Interviewer: What surface of the target does the binder cover?

Designer: The target is a YCII-related domain-containing protein from Flaviaesturariibacter. The binder, a nanobody, covers an exposed strand and the helical surface beside it. The structures are computed, and every statement about binding is inferred from them rather than measured.

Interviewer: The target sequence is: MFLINLTYRVAPDEVDRHLDAHRVFLERGYADGHFICSGPKAPRTGGIILARGDYDSIMRLIAEDPFYVHSVAEYHLQEFQPTMWAKGFDLTPGPSPGGEG

The starting nanobody is: QVQLVESGGGLVQAGGSLRLSCAASGRTISSYNVGWFRQAQGKEREFVATILSYGDSTYYTNSVKGRFTISRDDATNTVYLQMNSLKPEDTAIYYCAALEVKDGTIVLNARGYDYWGQGTQVTVSS

Co-folded model of the target and the binder:
């Protein structure tokens, strides 16, 4: 699994210029079953994405992120292996996303 | 302060190979995460590969995986980028960069690195 840590390196109005396209990237990551959760940092200096999958799959998604392509944010990736999780949240690598529901 | 000097660039035909060297001085290179970045004309520096100080783990951008290999030789204080099956789109100035180790994170952006070499030109003809 990966913790994807984004730190904004441009002014807020430049961030906002790319935000809608960044959300499309996020929607793709959720639809593919790679992204578990994401949100702005507190304080809002960037964002965090919690993702499952291998490095190659995650890097392929990031390469399409407007925040990466336009150098809006600096990307730091931390790989970790989950061995514990909350009841009802299985973070092990699983099948394709979007089971019936 | 670590100082970095790249070498090994040149002109090569498509399908050929080159090995870039990043020689470090002033500090032991194994104390750093080392990355290779490249800059094609008119573009920003893009991530190519990194070797982490911790565990010698290696990571690559998708377009070079399987063709490029990053490695470190502690005896010569040097990081290498072996580039095989070169393509015209690999043409760029290649930069070696170092980041002082804090943890096992992978940094994908050039501005996340503190120390830089001068660059070495790689040109791949069709």
């Amino acid at each position: 699994m990966f913790l994807i840590n984004l730190t904004y390196r441009v002014a807020p109005d430049e961030v906002d210029r790319h935000l809608d396209a960044h959300r499309v990237f996020l929607e793709r990551g959720y639809a593919d079953g790679h992204f578990i959760c994401s949100g702005p940092k507190a304080p809002r200096t960037g964002g965090i994405i919690l993702a499952r999958g291998d490095y190659d799959s995650i890097m392929r998604l990031i390469a399409e992120d407007p925040f990466y392509v336009h150098s809006v944010a600096e990307y730091h990736l931390q790989e970790f292996q989950p061995t514990m999780w909350a009841k009802g949240f299985d973070l092990t690598p699983g099948p394709s996303p979007g089971g019936e529901g | 302060q670590v100082q970095l000097v790249e070498s090994g660039g040149g002109l090569v035909q498509a399908g050929g190979s080159l090995r870039l060297s990043c020689a470090a001085s002033g500090r032991t290179i194994s104390s750093y995460n080392v990355g290779w970045f490249r800059q094609a004309q008119g573009k920003e520096r893009e991530f190519v590969a990194t070797i982490l100080s911790y565990g010698d783990s290696t990571y690559y951008t998708n377009s070079v995986k399987g063709r490029f290999t990053i490695s470190r030789d502690d005896a010569t204080n040097t990081v290498y980028l072996q580039m095989n099956s070169l393509k015209p789109e690999d043409t760029a100035i290649y930069y070696c960069a170092a980041l002082e180790v804090k943890d096992g994170t992978i940094v994908l952006n050039a501005r996340g690195y503190d120390y830089w070499g001068q660059g070495t030109q790689v040109t791949v003809s069709s």

Numbering runs sequentially along each chain, without an antibody scheme. How do they meet?

Designer: The binder's CDR3 loop pairs its backbone with the target strand at Tyr75 and Leu77. CDR2 and nearby framework residues meet the target helix around Tyr55. This design is the reference until another improves on it.

Interviewer: The first round changes the binder's Leu108 to Phe and Arg111 to Leu, both in CDR3. What happens?

Designer: The pair is expected to hurt badly. Leu108 fills a hydrophobic patch formed by the target's Met59, Ile62, Tyr68, Tyr75 and Leu77. Phe loses Tyr75, including the backbone pairing, perhaps because its ring fits poorly. Leu111 keeps contact with target Arg9 and adds Ser71, but several hydrogen bonds elsewhere disappear.

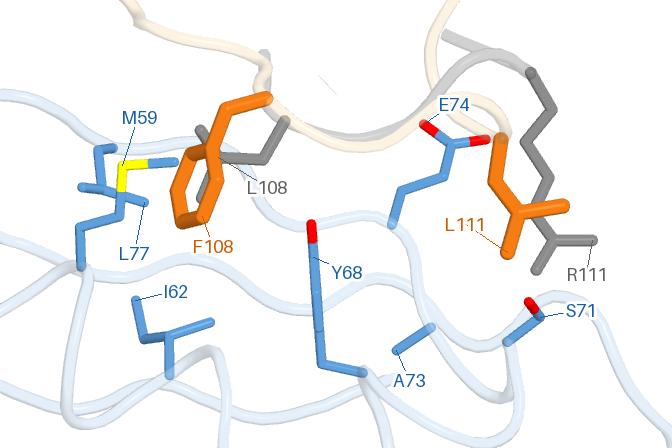
Leu108 to Phe and Arg111 to Leu near target Met59, Tyr68 and Ser71, with old side chains gray, new ones orange and target residues blue. Throughout, dashed lines are the polar contacts of just the one model drawn; the text goes by what most predictions agree on, which may be fewer bonds.

Interviewer: What about Val107 to Ile with Leu108 to Val?

Designer: These are expected to hurt. Ile107 rests against target His76 just as Val does. Val108 keeps the backbone hydrogen bonds but loses side-chain contact with target Ile62, Tyr68 and Tyr75, suggesting it is too short for the patch.

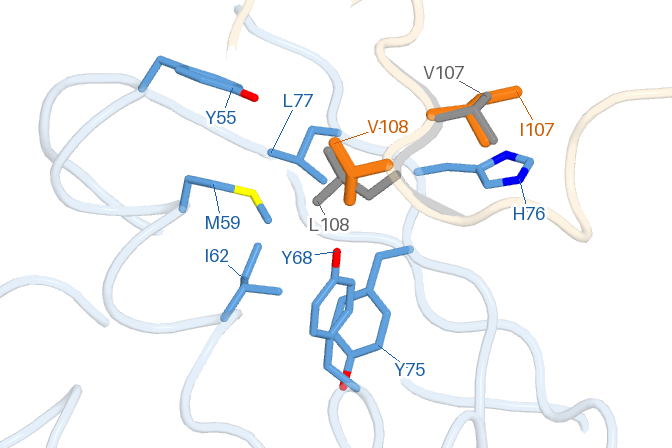
Val107 to Ile and Leu108 to Val beside target Met59, Ile62 and His76.

Interviewer: And Thr105 to Ile with Ile106 to Leu, in the same loop?

Designer: That combination is also expected to hurt. Position 105 trades target Leu77 and Gln78 for His76, while Leu106 retains the contacts with target Tyr55 and Leu77. The binder's Asn62 loses a hydrogen bond to target Arg60. Neither mutation can be blamed alone.

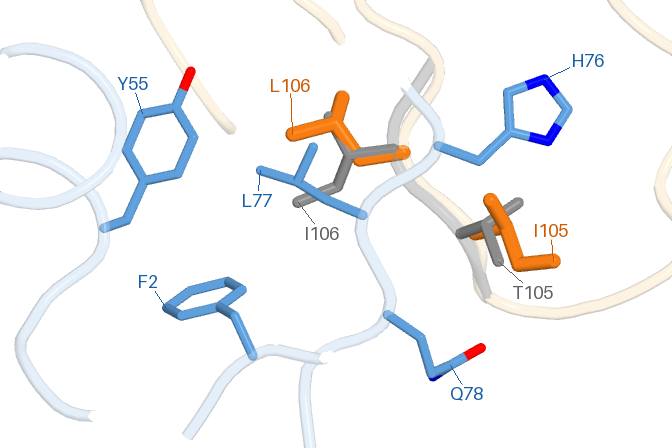
Thr105 to Ile and Ile106 to Leu near target Tyr55, His76 and Leu77.

Interviewer: In CDR2, how does Tyr59 to Val fare?

Designer: It is expected to hurt considerably. Tyr59 lies against target Tyr55 and hydrogen-bonds to Glu79. Val touches Tyr55 and Met59 but cannot make that bond, and the binder's Tyr60 and Asn62 lose their hydrogen bonds to the helix. The ring may hold this whole segment in position.

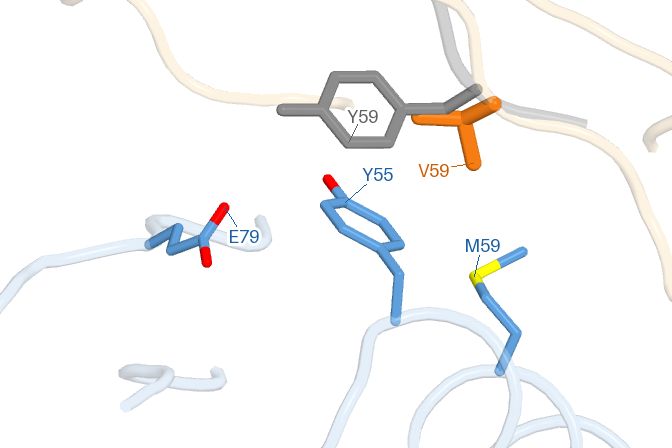
Tyr59 to Val with target Tyr55, Met59 and Glu79.

Interviewer: Back in CDR3, what does Gly104 to Arg do?

Designer: It is expected to make little difference. Gly grazes target Leu77 and Gln78, and Arg only brushes Gln78, so the added charge apparently finds no partner.

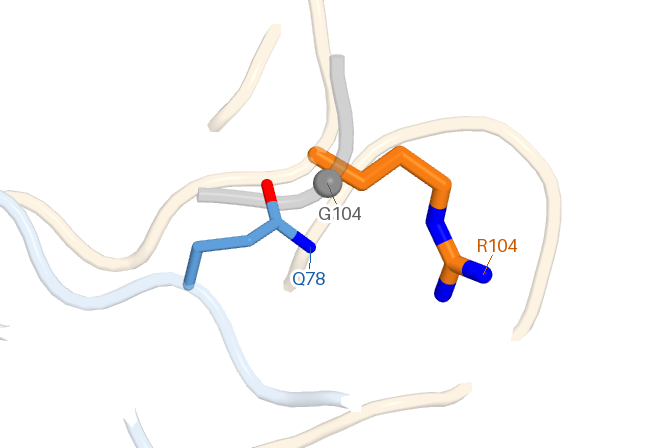
Gly104 to Arg beside target Gln78.

Interviewer: And Asn109 to Thr?

Designer: This one is expected to help, and it becomes the reference. Both side chains contact target Tyr68 and Glu74 and hydrogen-bond to the Tyr75 backbone. Thr gives up a bond to target Ala73 but adds packing against Tyr75. Its branched shape favors extended backbones, which may suit this strand. The gain comes although binder Tyr59 loses its Glu79 bond and Leu108 its packing against Tyr68.

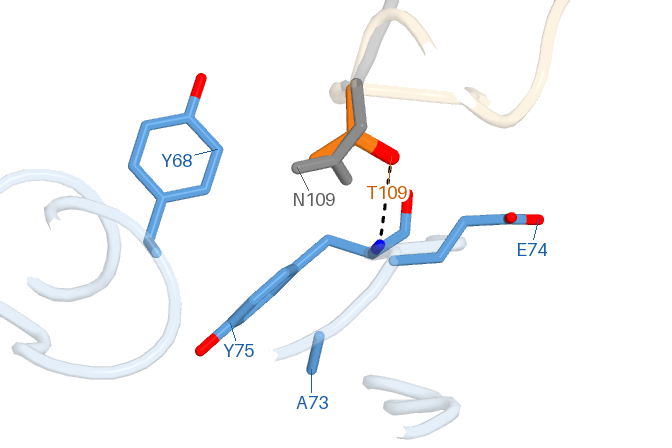
Asn109 to Thr among target Tyr68, Ala73, Glu74 and Tyr75.

Interviewer: What about Ile29 to Val in CDR1?

Designer: No real change is expected. Neither side chain makes lasting contact with the target, and the reference keeps Ile.

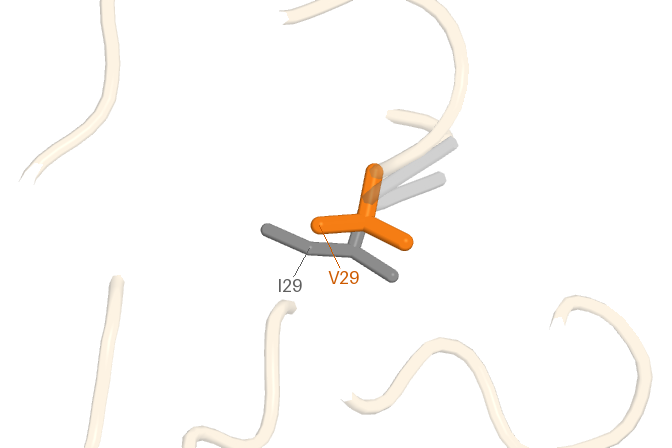
Ile29 to Val, with no target residue close enough to draw.

Interviewer: Next come Leu108 to Asn and Gly112 to Tyr.

Designer: They are expected to hurt severely, and the prediction no longer settles on a binding arrangement. Asn would put a polar amide in the hydrophobic patch, while Tyr adds bulk where Gly skims target Glu74. Either could be responsible.

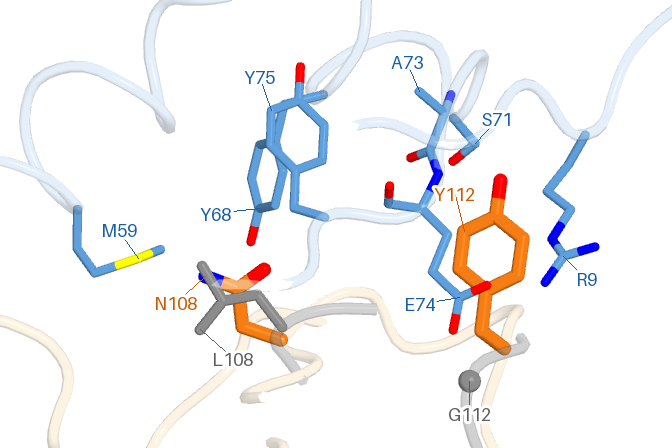
Leu108 to Asn and Gly112 to Tyr near target Met59, Tyr68 and Glu74.

Interviewer: What if Leu108 to Phe is made alone?

Designer: Even alone it is expected to hurt badly, leaving the binder without a reliable placement. Phe is hydrophobic too, so the space by target Met59, Ile62 and Leu77 seems to select for shape as well.

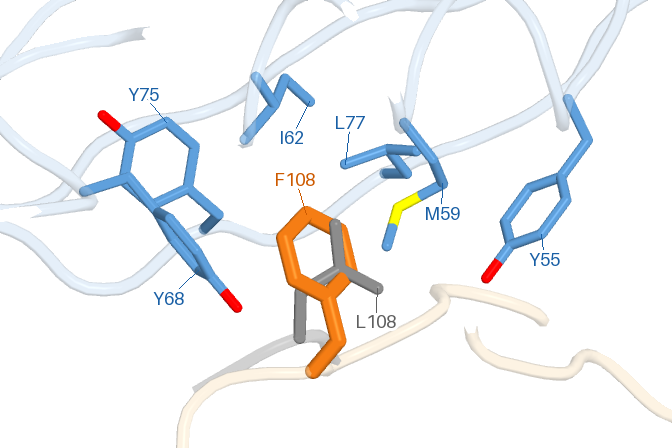
Leu108 to Phe with target Met59, Ile62 and Leu77.

Interviewer: How about Val34 to Ile, Val107 to Ile and Arg111 to Gly?

Designer: Together they are expected to help, and all three enter the reference. Position 34, in CDR1, stays off the target, and Ile107 still lies against target His76. Arg111 sits against target Arg9, whereas Gly hydrogen-bonds through its backbone to Glu74, and binder Thr109 gains a Glu74 bond too. Separating two positive charges may contribute, but the credit cannot be divided.

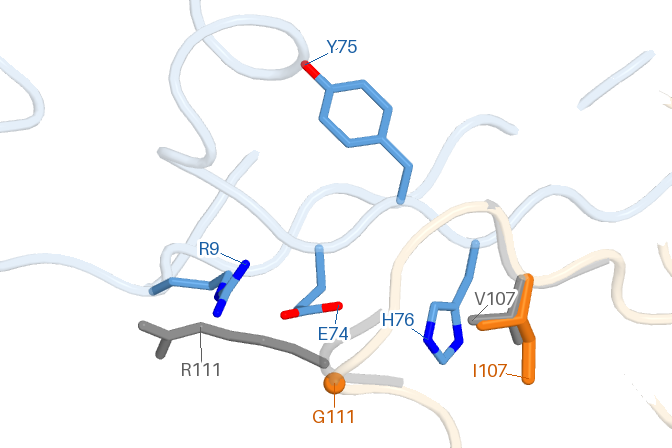
Arg111 to Gly and Val107 to Ile near target Arg9, Glu74 and His76.

Interviewer: How does Tyr59 to Val behave in this reference?

Designer: Again it is expected to hurt greatly. Val only grazes target Tyr55 and Met59, binder Tyr60 loses its bond to Tyr55, and Leu108 loses target Ile62. The Glu79 bond is already absent here, so the ring's packing probably matters more than its hydroxyl.

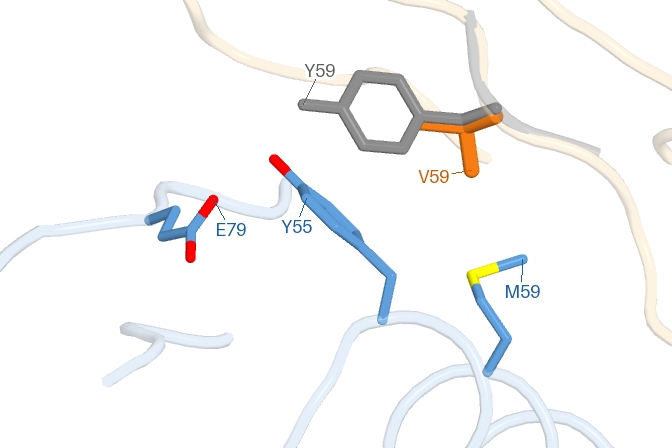
Tyr59 to Val near target Tyr55, Met59 and Glu79.

Interviewer: Consider Ile106 to Trp, Leu108 to His and Thr109 to Met.

Designer: The set is expected to hurt heavily, and no dependable complex emerges. Trp may crowd target Tyr55 and Leu77, His brings polarity into the patch, and Met lacks the hydroxyl that Thr offers target Glu74 and Tyr75.

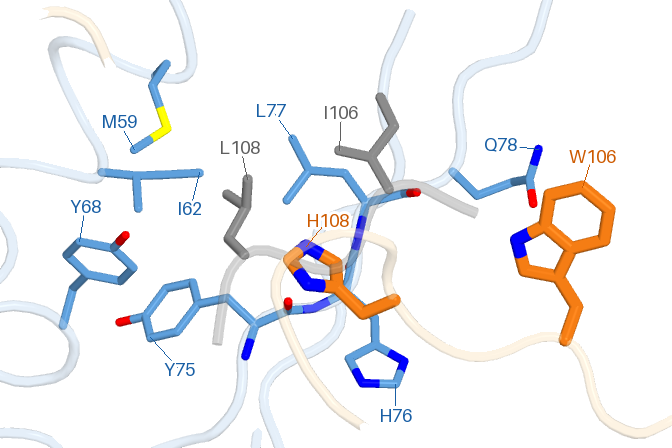
Ile106 to Trp and Leu108 to His, laid onto the earlier design's pose, near target Met59, Tyr75 and Leu77.

Interviewer: What follows from Tyr54 to Val in CDR2 and Val101 to Asn in CDR3?

Designer: They are expected to help, and both are carried forward. Neither position holds a contact with the target before or after. Binder Asp103 gains a backbone hydrogen bond to target Gln78, possibly through a shift in the loop, but the contacts do not explain how.

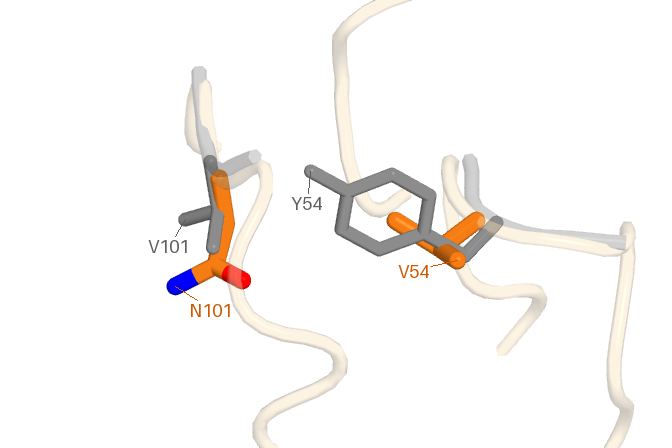
Tyr54 to Val and Val101 to Asn, with no target residue near enough to draw.

Interviewer: And Gly104 to Tyr, Ile106 to Leu and Gly111 to Asn?

Designer: Those are expected to hurt substantially. Tyr104 only brushes target Gln78, and Leu106 keeps Ile's contacts. Asn111 loses the backbone bond to target Glu74, binder Asp103 loses its Gln78 bond, and Asn62 lets go of target Arg60. The two glycines may allow bends that these side chains resist.

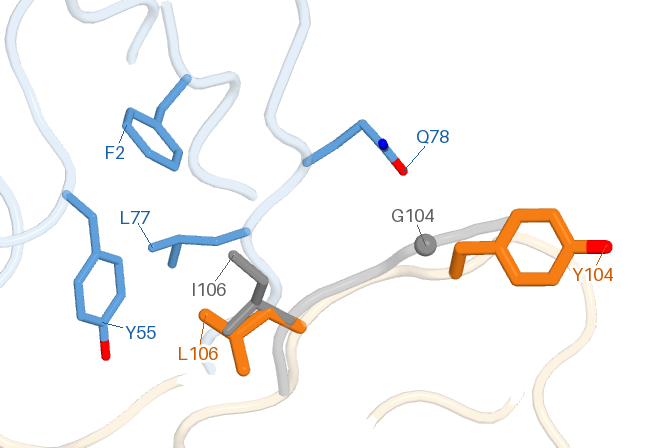
Gly104 to Tyr and Ile106 to Leu near target Tyr55, Leu77 and Gln78.

Interviewer: What about Ile106 to Val with Thr109 to Pro?

Designer: The pair is expected to hurt sharply, with the binder's position left uncertain. Val offers less surface to target Tyr55 and Leu77. Pro has neither a hydroxyl nor a backbone NH, so it probably disrupts the hydrogen bonding along the strand.

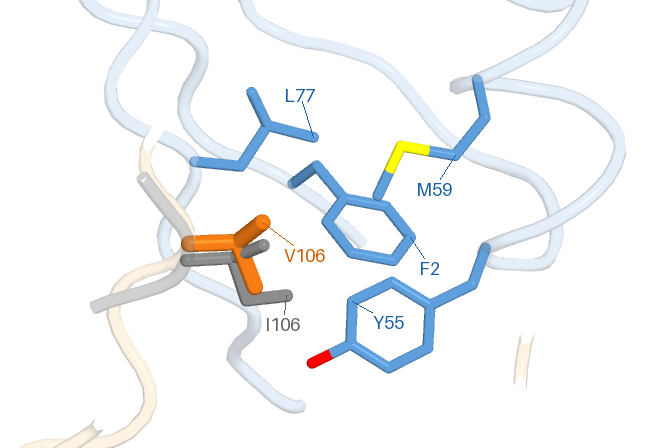
Ile106 to Val beside target Tyr55, Met59 and Leu77.

Interviewer: And Thr105 to Val, Thr109 to Trp and Gly111 to Arg?

Designer: These too are expected to hurt badly, and no trustworthy arrangement is predicted. They remove the hydroxyls that bond to target Gln78 and Glu74, add a bulky ring, and restore a positive charge near target Arg9. Their separate effects are unknown.

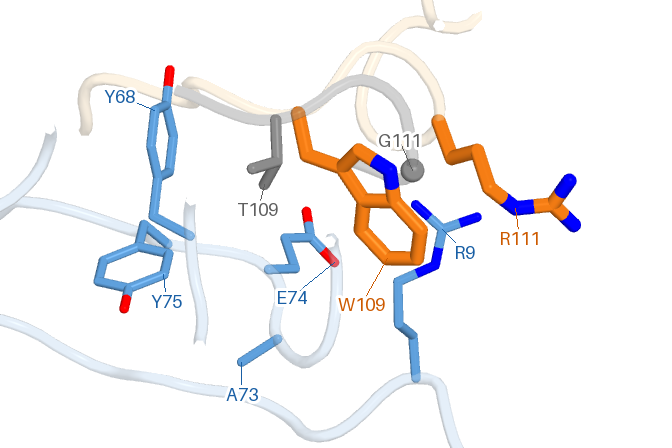
Thr109 to Trp and Gly111 to Arg near target Arg9, Glu74 and Tyr75.

Interviewer: How do Asp103 to Pro and Gly104 to Phe fare?

Designer: They are expected to hurt. Pro103 loses the backbone bond to target Gln78. Phe104 makes one instead, but binder Thr105 loses its own Gln78 bond, suggesting that the turn has shifted unfavorably.

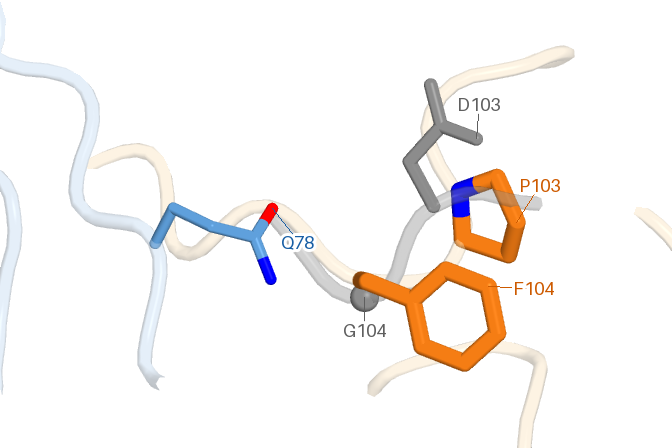
Asp103 to Pro and Gly104 to Phe beside target Gln78.

Interviewer: Which design comes out best overall?

Designer: The one carrying Val34 to Ile, Tyr54 to Val, Val101 to Asn, Val107 to Ile, Asn109 to Thr and Arg111 to Gly. It is predicted to bind far better than the start, with a confidently modelled interface.

Its sequence is: QVQLVESGGGLVQAGGSLRLSCAASGRTISSYNIGWFRQAQGKEREFVATILSVGDSTYYTNSVKGRFTISRDDATNTVYLQMNSLKPEDTAIYYCAALENKDGTIILTAGGYDYWGQGTQVTVSS

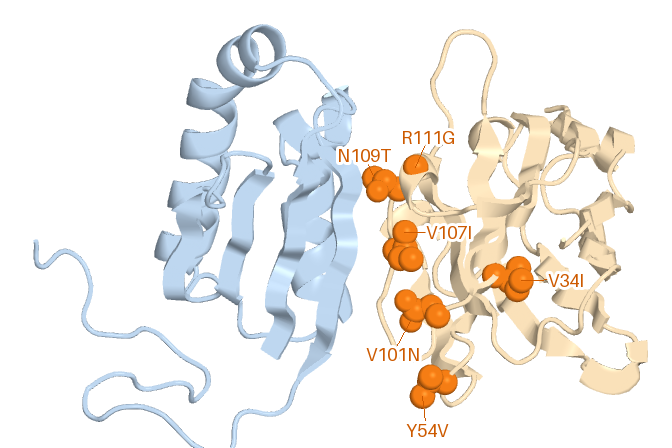
The whole final complex, with the target pale blue, the binder pale orange and side chains that differ from the start as orange spheres.

Interviewer: So what does this target want from a binder?

Designer: The predictions favor a loop that pairs with the target strand at Tyr75 and Leu77, with Ile106 against Tyr55 and Leu77 and with Leu108 filling the patch by Met59 and Ile62. They favor small hydroxyl side chains on either side, Thr105 for target Gln78 and Thr109 for Glu74 and Tyr75, with Gly111 nearby, though only Thr109 has a round to itself. Along the target helix, they favor the binder's aromatic Tyr59 against Tyr55, alongside Tyr60, Asn62 and a salt bridge from Lys65 to target Asp56.

They disfavor Phe at binder position 108 and Val at 59 most clearly. On the weaker evidence of combined mutations, they also argue against short or polar side chains at 108, bulk or proline at 109, and replacing Ile106.